A tryptophan on one of the target's strands, with phenylalanine and tyrosine side chains nearby, marked the site where this nanobody was modelled to sit. The target was a secreted protein from Paracoccaceae, possibly a single domain of it. All structures were computed, and every effect on binding described here came from a calculated interface score rather than a measurement.

Target: MRIAALIALVASPALGADDRPLSAEAFAALTTGRTITYSSGGIYYGTEQYLPGRRVIWTFGDYCQEGRWDARDDMICFTYEDDEAPSCWIFRRRADGLAAWDDDDPEGEPLVSTYQSRAPMACGPEVGV

Starting nanobody: QVQLQESGGGLVQAGGSLRLSCTYSGQTSSIFLMGWFRQAPGKERETVATIEMSDGLTQYADAVKGRFTISRDNAKDTVYLEMNSLKPEDTAVYYCASRRSSGPFASYDNWGQGTQVTVSS

Predicted complex (target, then binder):
């Protein structure tokens, strides 16, 4: 019982995973149900909760903002309710999270995820009233 | 809309100091976050420092911590970058930018024209 050749198959996942832009399905699988924090160059950039139906929630302070994402080609495009123009990003998988490059700012540093959880964003006036 | 104009760049010797200014005008109450960025020839533009306009929270890139200070003067509608202990590696075009949207995948939507900082050895 020497099926050594079978193992080689499984081992090669690392080669194919890190260089490909995430599809809509892969992005949804990695994000939906999570709240993810992103940084750029070590500086906090933002925290976003991902909901079913390609919806997102974002907050600064006590007030939450809503948005949506859609896929276009090999990009994930976000539209937030306080900004009508979509922003499109190329997402790639990393060992411990995600990295994203802004399609409209190719000279900029990528965003990288630095923390994630299943905790929802704290939203609204329920606190402090 | 928001307009941004940088000033204060120039030539300075290593170990010297320089203060950059970014004057903002227009719909300034809509500005959520302002930042200083820099780009050296052949390199990516990188974040240097940011300041949240509502509460004054600042963040710095590791390369400039302890040497650079971002601050604001609400009376003059100006954000500053005080640069101390300058090194030749700090040579770059410095830009200020503002971000209106709180969404993490919203881009910086207003940029200044940039000001050159050159640090000679």
């Amino acid at each position: 019982m020497r099926i050594a050749a079978l193992i080689a198959l499984v081992a090669s996942p690392a080669l194919g995973a890190d260089d490909r832009p995430l599809s809509a399905e892969a992005f949804a699988a990695l994000t939906t149900g999570r709240t993810i924090t992103y940084s750029s160059g070590g500086i906090y950039y933002g925290t976003e909760q991902y909901l079913p139906g390609r919806r997102v929630i974002w907050t600064f302070g006590d007030y939450c903002q809503e948005g949506r994402w859609d896929a276009r080609d090999d990009m994930i495009c976000f539209t937030y309710e306080d900004d009508e123009a979509p922003s499109c990003w190329i997402f790639r998988r990393r060992a411990d999270g995600l990295a994203a490059w802004d399609d409209d700012d190719p000279e900029g540093e990528p965003l990288v995820s630095t923390y994630q959880s299943r905790a929802p964003m704290a939203c609204g006036p329920e606190v402090g009233v | 809309q928001v307009q941004l104009q940088e000033s204060g760049g120039g030539l300075v010797q290593a170990g010297g100091s320089l203060r950059l200014s970014c004057t903002y005008s227009g719909q300034t109450s809509s500005i959520f976050l302002m930042g200083w960025f820099r780009q050296a020839p052949g390199k990516e533009r990188e974040t240097v420092a940011t300041i949240e306009m509502s509460d004054g929270l600042t963040q710095y890139a590791d390369a400039v911590k302890g040497r650079f200070t971002i601050s604001r003067d609400n009376a003059k509608d100006t954000v500053y970058l005080e640069m101390n202990s300058l090194k030749p590696e700090d040579t770059a075009v410095y830009y200020c930018a503002s971000r209106r949207s709180s969404g993490p995948f919203a881009s910086y939507d207003n940029w200044g024209q940039g000001t050159q900082v050159t640090v000679s050895s």

Numbering ran sequentially along each chain, without an antibody scheme. The binder's CDR3 supplied most of the starting interface, while framework residues met the target's acidic loop around E107 and E109. The starting design served as the current lead until a candidate beat it.

The first candidate, with G103L and F105V in CDR3, was inferior by the score. Binder F105 had nestled among target Y38, F78, Y80, W89, F91 and L111, while G103 had only grazed W58 and Y80. No reliable pose emerged. Valine may have underfilled the aromatic pocket, or leucine may have crowded the loop.

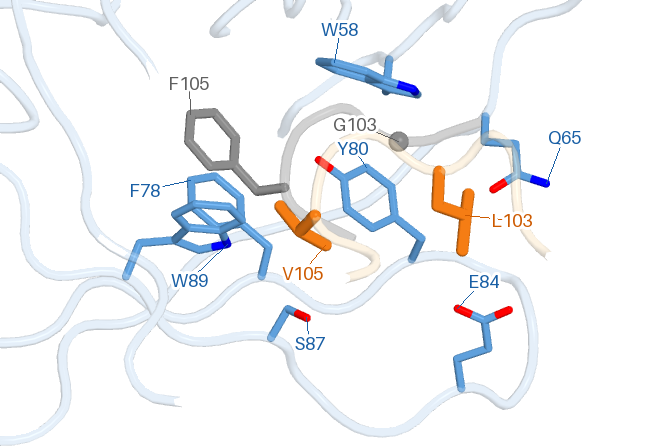
F105V and G103L near target W58, F78, Y80 and W89, with old side chains gray, new ones orange and target residues blue. Throughout, dashed lines are the polar contacts of just the one model drawn; the discussion ignores those that don't recur across predictions.

Pairing Q59I in CDR2 with P104R in CDR3 gave a far poorer predicted binder. Binder Q59 had hydrogen-bonded to the backbone of target Y44, which isoleucine's side chain cannot do, and P104 had lain against G46, E48, W58 and Y80. The pose became uncertain, perhaps because a long, charged arginine could not replace a compact ring.

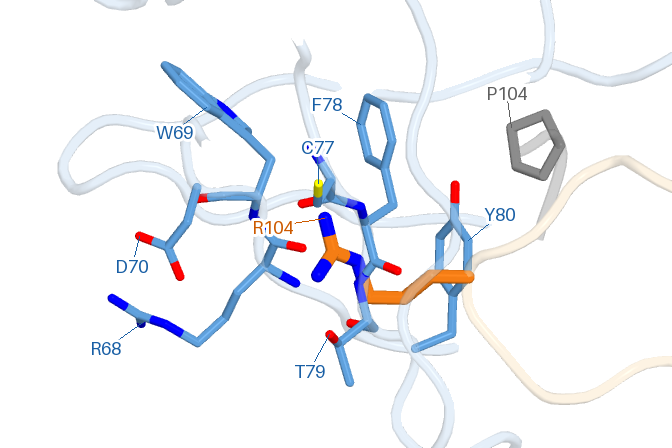
P104R, laid onto the earlier design's pose, with target W69, F78 and Y80.

The CDR3 swaps R100N and S102Y left the score about level. Asparagine gave up the salt bridge to target D83. Tyrosine rested on target W58 and Y63, in place of serine's hydrogen bonds to W58 and its contact with F60. Those polar interactions appeared dispensable or replaceable.

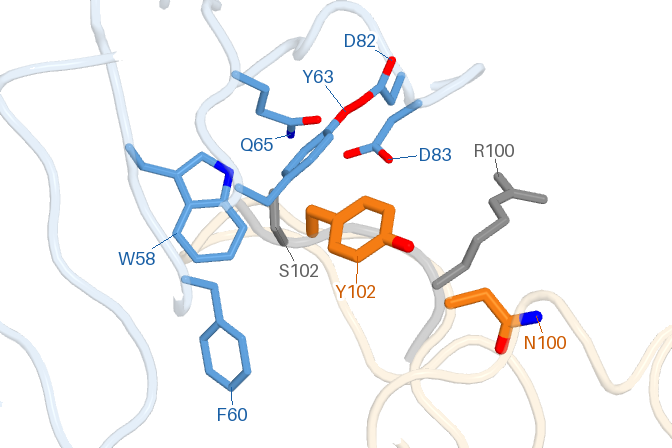
S102Y and R100N with target W58, F60, Y63 and D83.

For P104F with F105I, the predicted effect was negative. These swaps enlarged the residue beside target W58 and removed the ring from the pocket lined by F78 and W89. The model found no dependable placement, suggesting that hydrophobicity without the matching shape was insufficient.

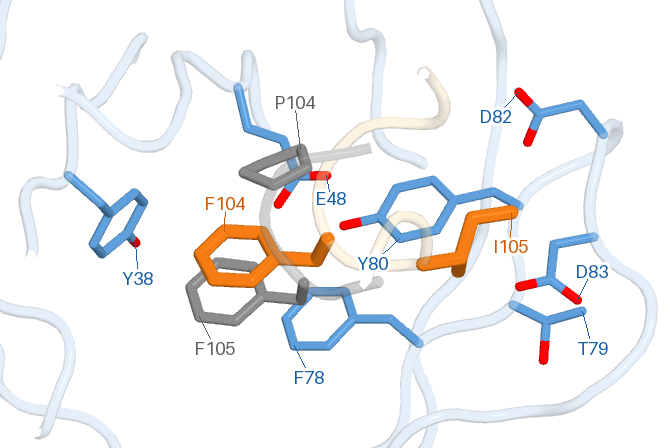
F105I and P104F, laid onto the earlier design's pose, with target Y38, E48, F78 and Y80.

Together in CDR3, S101H, G103L and S107L were expected to hurt. The binder's serines had hydrogen-bonded to target D82 and D102, respectively. Both hydroxyls were lost, bulk again entered position 103, and the resulting pose was too doubtful to separate these causes.

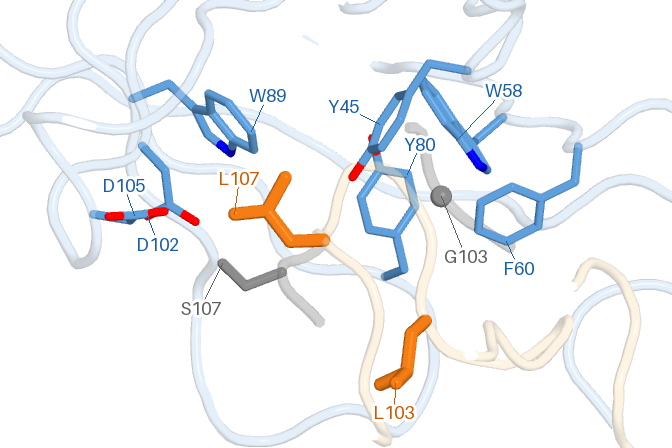
S107L and G103L with target Y45, W58, Y80 and D102.

A candidate combining F32L in CDR1 with S107V was also inferior by the score. Binder F32 had leaned on target F60, and leucine offered no aromatic face. Valine, though small, could not donate serine's hydrogen bond to target D102. Either loss might explain the unsettled pose.

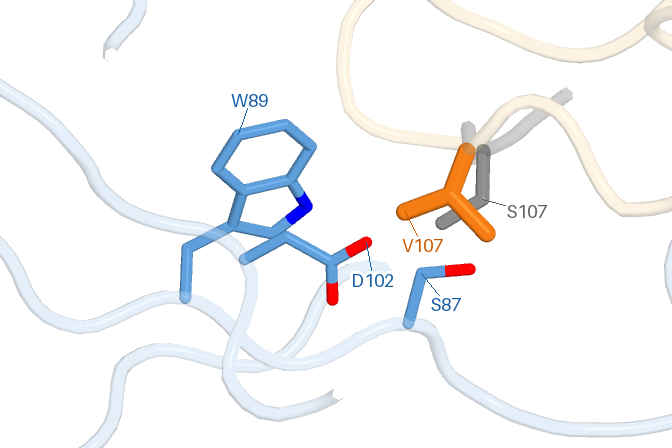
S107V with target S87, W89 and D102.

S54R in CDR2, joined by R100K and S102V, made no clear predicted difference. The new arginine reached target Y63, where serine had made no lasting contact. Lysine formed a salt bridge with target E84 instead of D83, and valine merely brushed W58 and F60. Gains and losses may have cancelled.

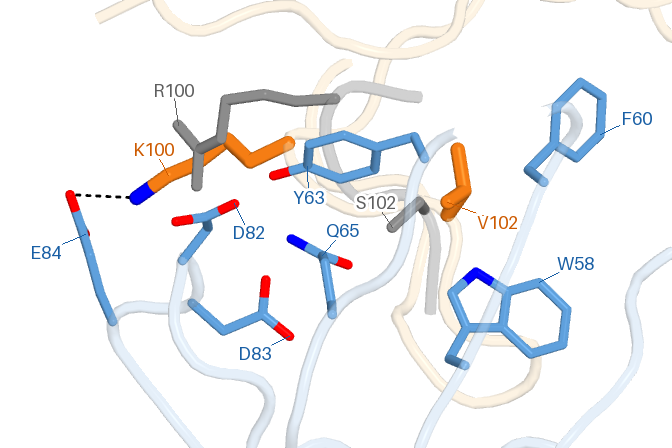
S102V and R100K with target W58, F60, D83 and E84.

Introducing P104D, F105L and S107N produced a poorer predicted binder. Aspartate put a negative charge where proline had touched target E48, inviting repulsion. Leucine removed the pocket's ring, and asparagine lengthened the partner of target D102. With no trustworthy pose, these explanations stayed tentative.

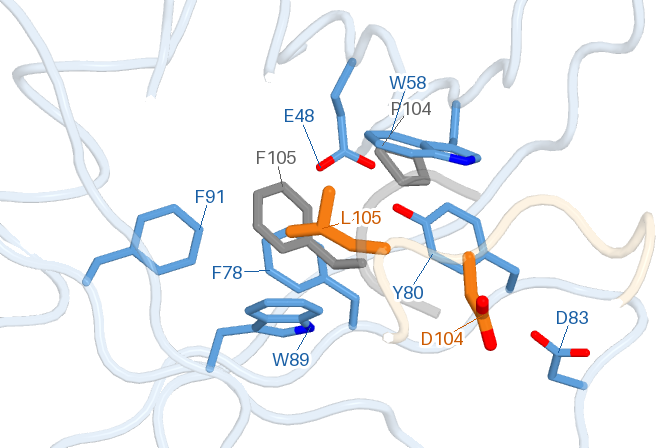
F105L and P104D with target E48, W58, F78, Y80 and W89.

The predicted effect of R99W, A106H and S107R, all in CDR3, was negative. The original residues had met target Y45, Y80 and D102, respectively, and the variant could not be placed with confidence. Arginine might have suited the aspartate's charge, but the combined bulk plausibly exceeded the available room.

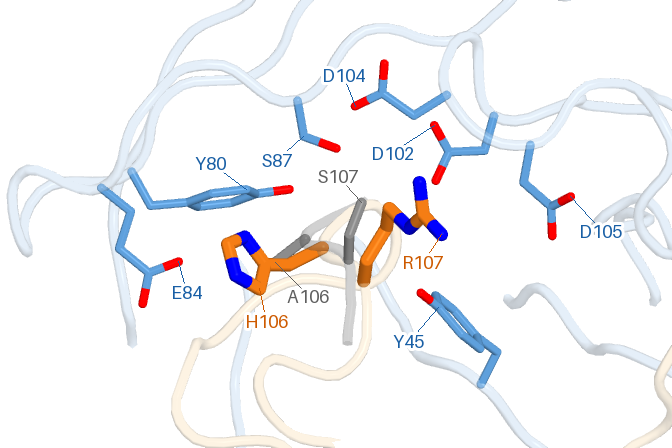
A106H and S107R with target Y45, Y80 and D102.

R100K and S102V returned alongside Y108A, and this set was expected to hurt. Binder Y108, in CDR3, had rested against target Y45, and the variant lacked a convincing pose. Because the other two swaps had been tolerated in the company of S54R, suspicion fell on the missing tyrosine ring, without proof.

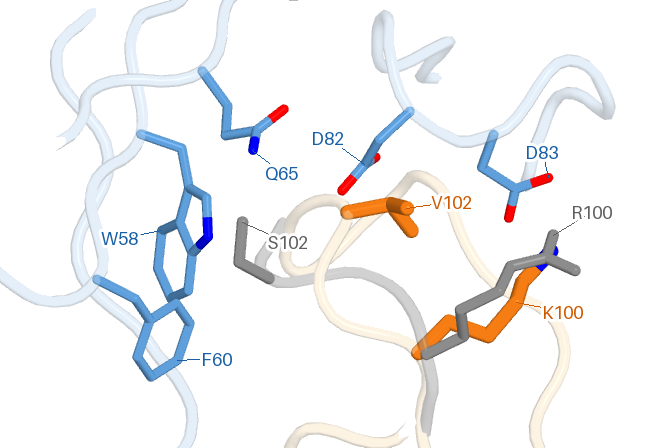
S102V and R100K, laid onto the earlier design's pose, with target W58, F60 and D83.

With R99K, S102K and F105Y, the candidate was far inferior by the score. Lysines replaced residues that had touched target Y45 and W58, while tyrosine added a hydroxyl to the ring in the pocket. Burying that group without a partner could have been costly, although the uncertain pose and the accompanying swaps prevented a verdict.

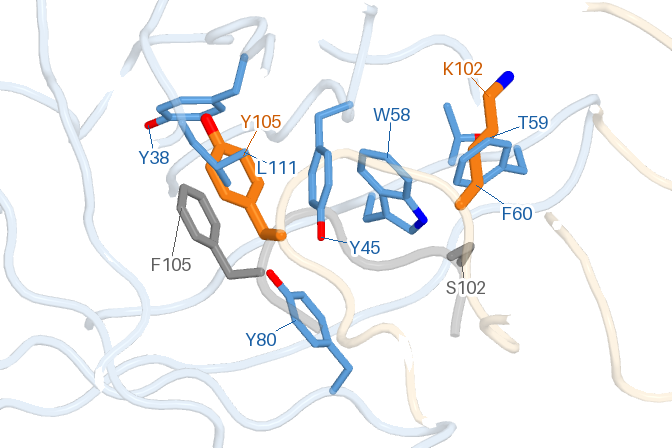
F105Y and S102K, laid onto the earlier design's pose, with target Y38, W58, F60 and L111.

R99Q with S102W made a poorer predicted binder, again without a secure pose. Glutamine removed the flat, charged group that may have suited the ring of target Y45. Tyrosine had been tolerated at binder position 102, but the larger tryptophan might have crowded target W58 and F60.

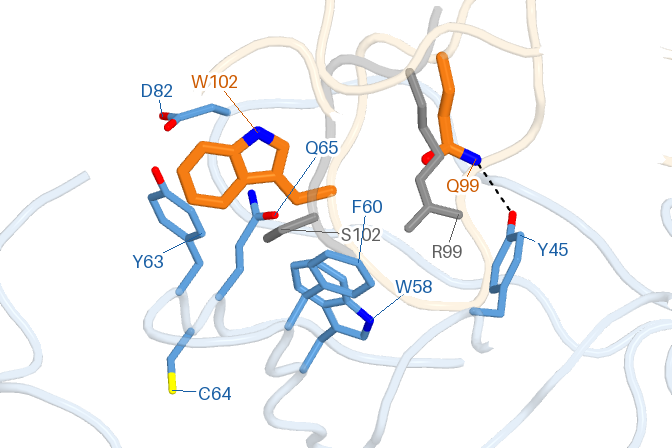
S102W and R99Q with target Y45, W58 and F60.

For F105Q and Y108R, the predicted effect was strongly negative. Polar side chains replaced both the ring in the target's hydrophobic pocket and the ring against target Y45. No credible pose remained, consistent with a need for aromatic packing at one or both positions.

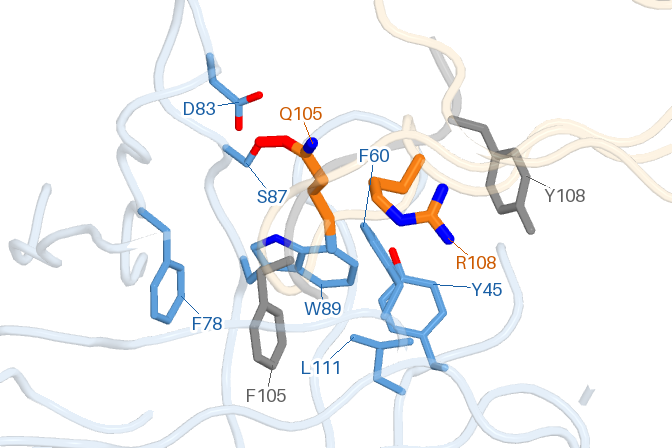
F105Q and Y108R with target Y45, F78, W89 and L111.

The combination of L33V in CDR1, L57F in CDR2 and S102P in CDR3 was superior by the score. Valine touched target F60, which leucine had not steadily done, while position 57 still made no persistent contact. Proline lay against target W58 without serine's hydrogen bonds and may have stiffened the loop. Binder F105 gained contact with target E48, although framework hydrogen bonds to E107 and E109 were lost. No swap could be credited alone, and all three passed into the current lead.

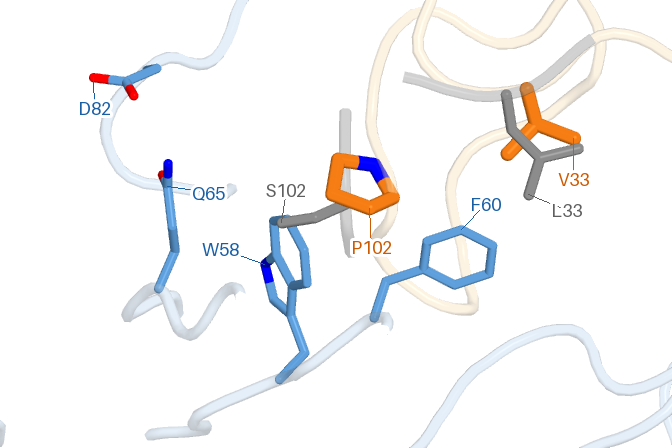
S102P and L33V with target W58 and F60.

Adding S54R and G103A to that design gave a far better predicted binder. Arginine, replacing a serine with no stable contact, settled against target F60. Alanine packed against target W58 and Y80, where glycine had made only glancing contact with Y45 and W58. Binder R45 regained its backbone hydrogen bonds to E107 and E109, and P104 reached target T47. A methyl group plausibly filled a gap too small for leucine. S54R had appeared earlier without a net gain, but in a different background, so neither swap was isolated. Both were kept in the current lead.

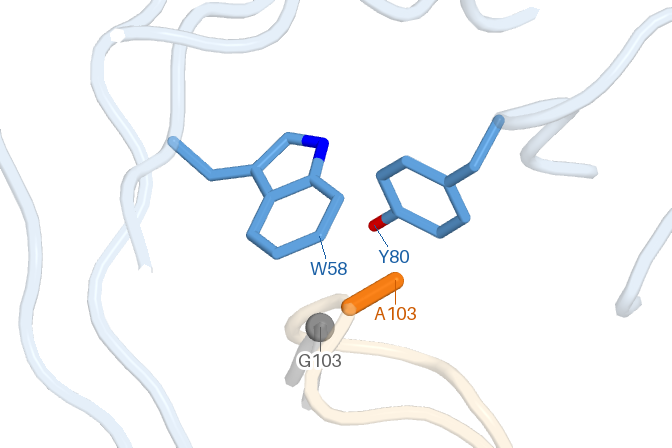
G103A with target W58 and Y80.

E52R in CDR2 with Y108W was inferior to the current lead by the score. Arginine pressed on target F60 and hydrogen-bonded to its backbone, where glutamate had scarcely reached. Tryptophan kept the packing on target Y45 and added a hydrogen bond. However, binder F32 and R54 left F60, the latter pairing with target D62, and binder T47 lost its backbone bond to E109. The rearrangement may have outweighed the gains, though the contacts did not settle this.

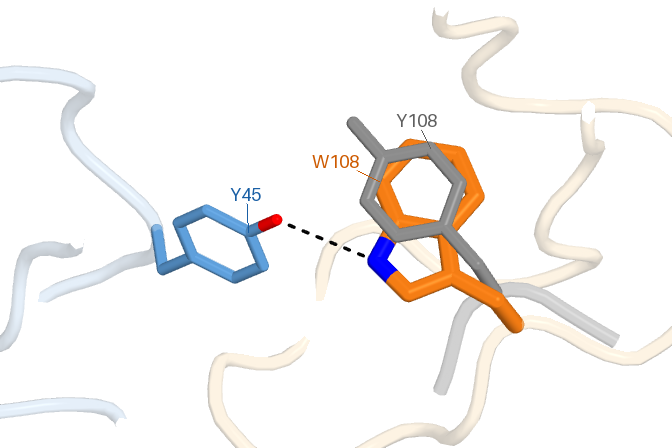
Y108W with target Y45.

The best design overall carried L33V, S54R, L57F, S102P and G103A. It was a far better predicted binder than the start, with a confidently modelled interface.

Final nanobody: QVQLQESGGGLVQAGGSLRLSCTYSGQTSSIFVMGWFRQAPGKERETVATIEMRDGFTQYADAVKGRFTISRDNAKDTVYLEMNSLKPEDTAVYYCASRRSPAPFASYDNWGQGTQVTVSS

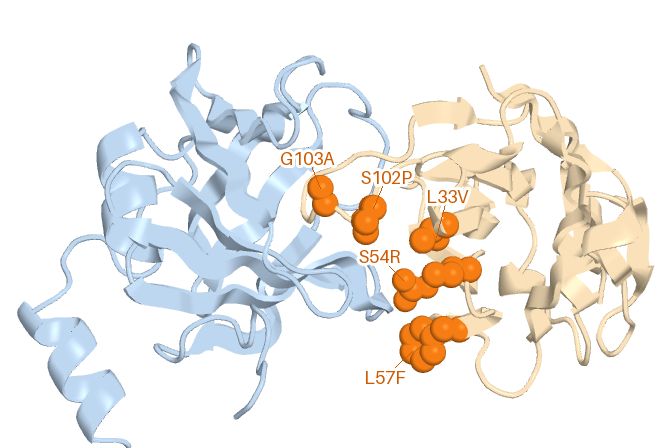
The whole final complex, with the target pale blue, the binder pale orange and the side chains that differ from the start as orange spheres.

For this target, the predictions favored a compact CDR3 tip presenting phenylalanine at binder position 105. Its ring filled the pocket of target Y38, F78, Y80, W89, F91 and L111, and its backbone hydrogen-bonded to Y80, S87 and W89. Ahead of it, P102, A103 and P104 fitted small nonpolar side chains against target W58. Binder R99 and Y108 covered target Y45, the hydroxyl of S107 met D102, and F32 and R54 lay on F60. Further support came from binder Q59 at target Y44 and from framework R45 and T47 along the acidic loop.

Binder positions 100 and 102 appeared the most tolerant of those in CDR3. The predictions argued against replacing P104 or F105, placing leucine-sized bulk at 103, or giving up R99, S107 or Y108. Every candidate changed several residues at once, so these preferences were patterns across combinations, with no single swap tested alone.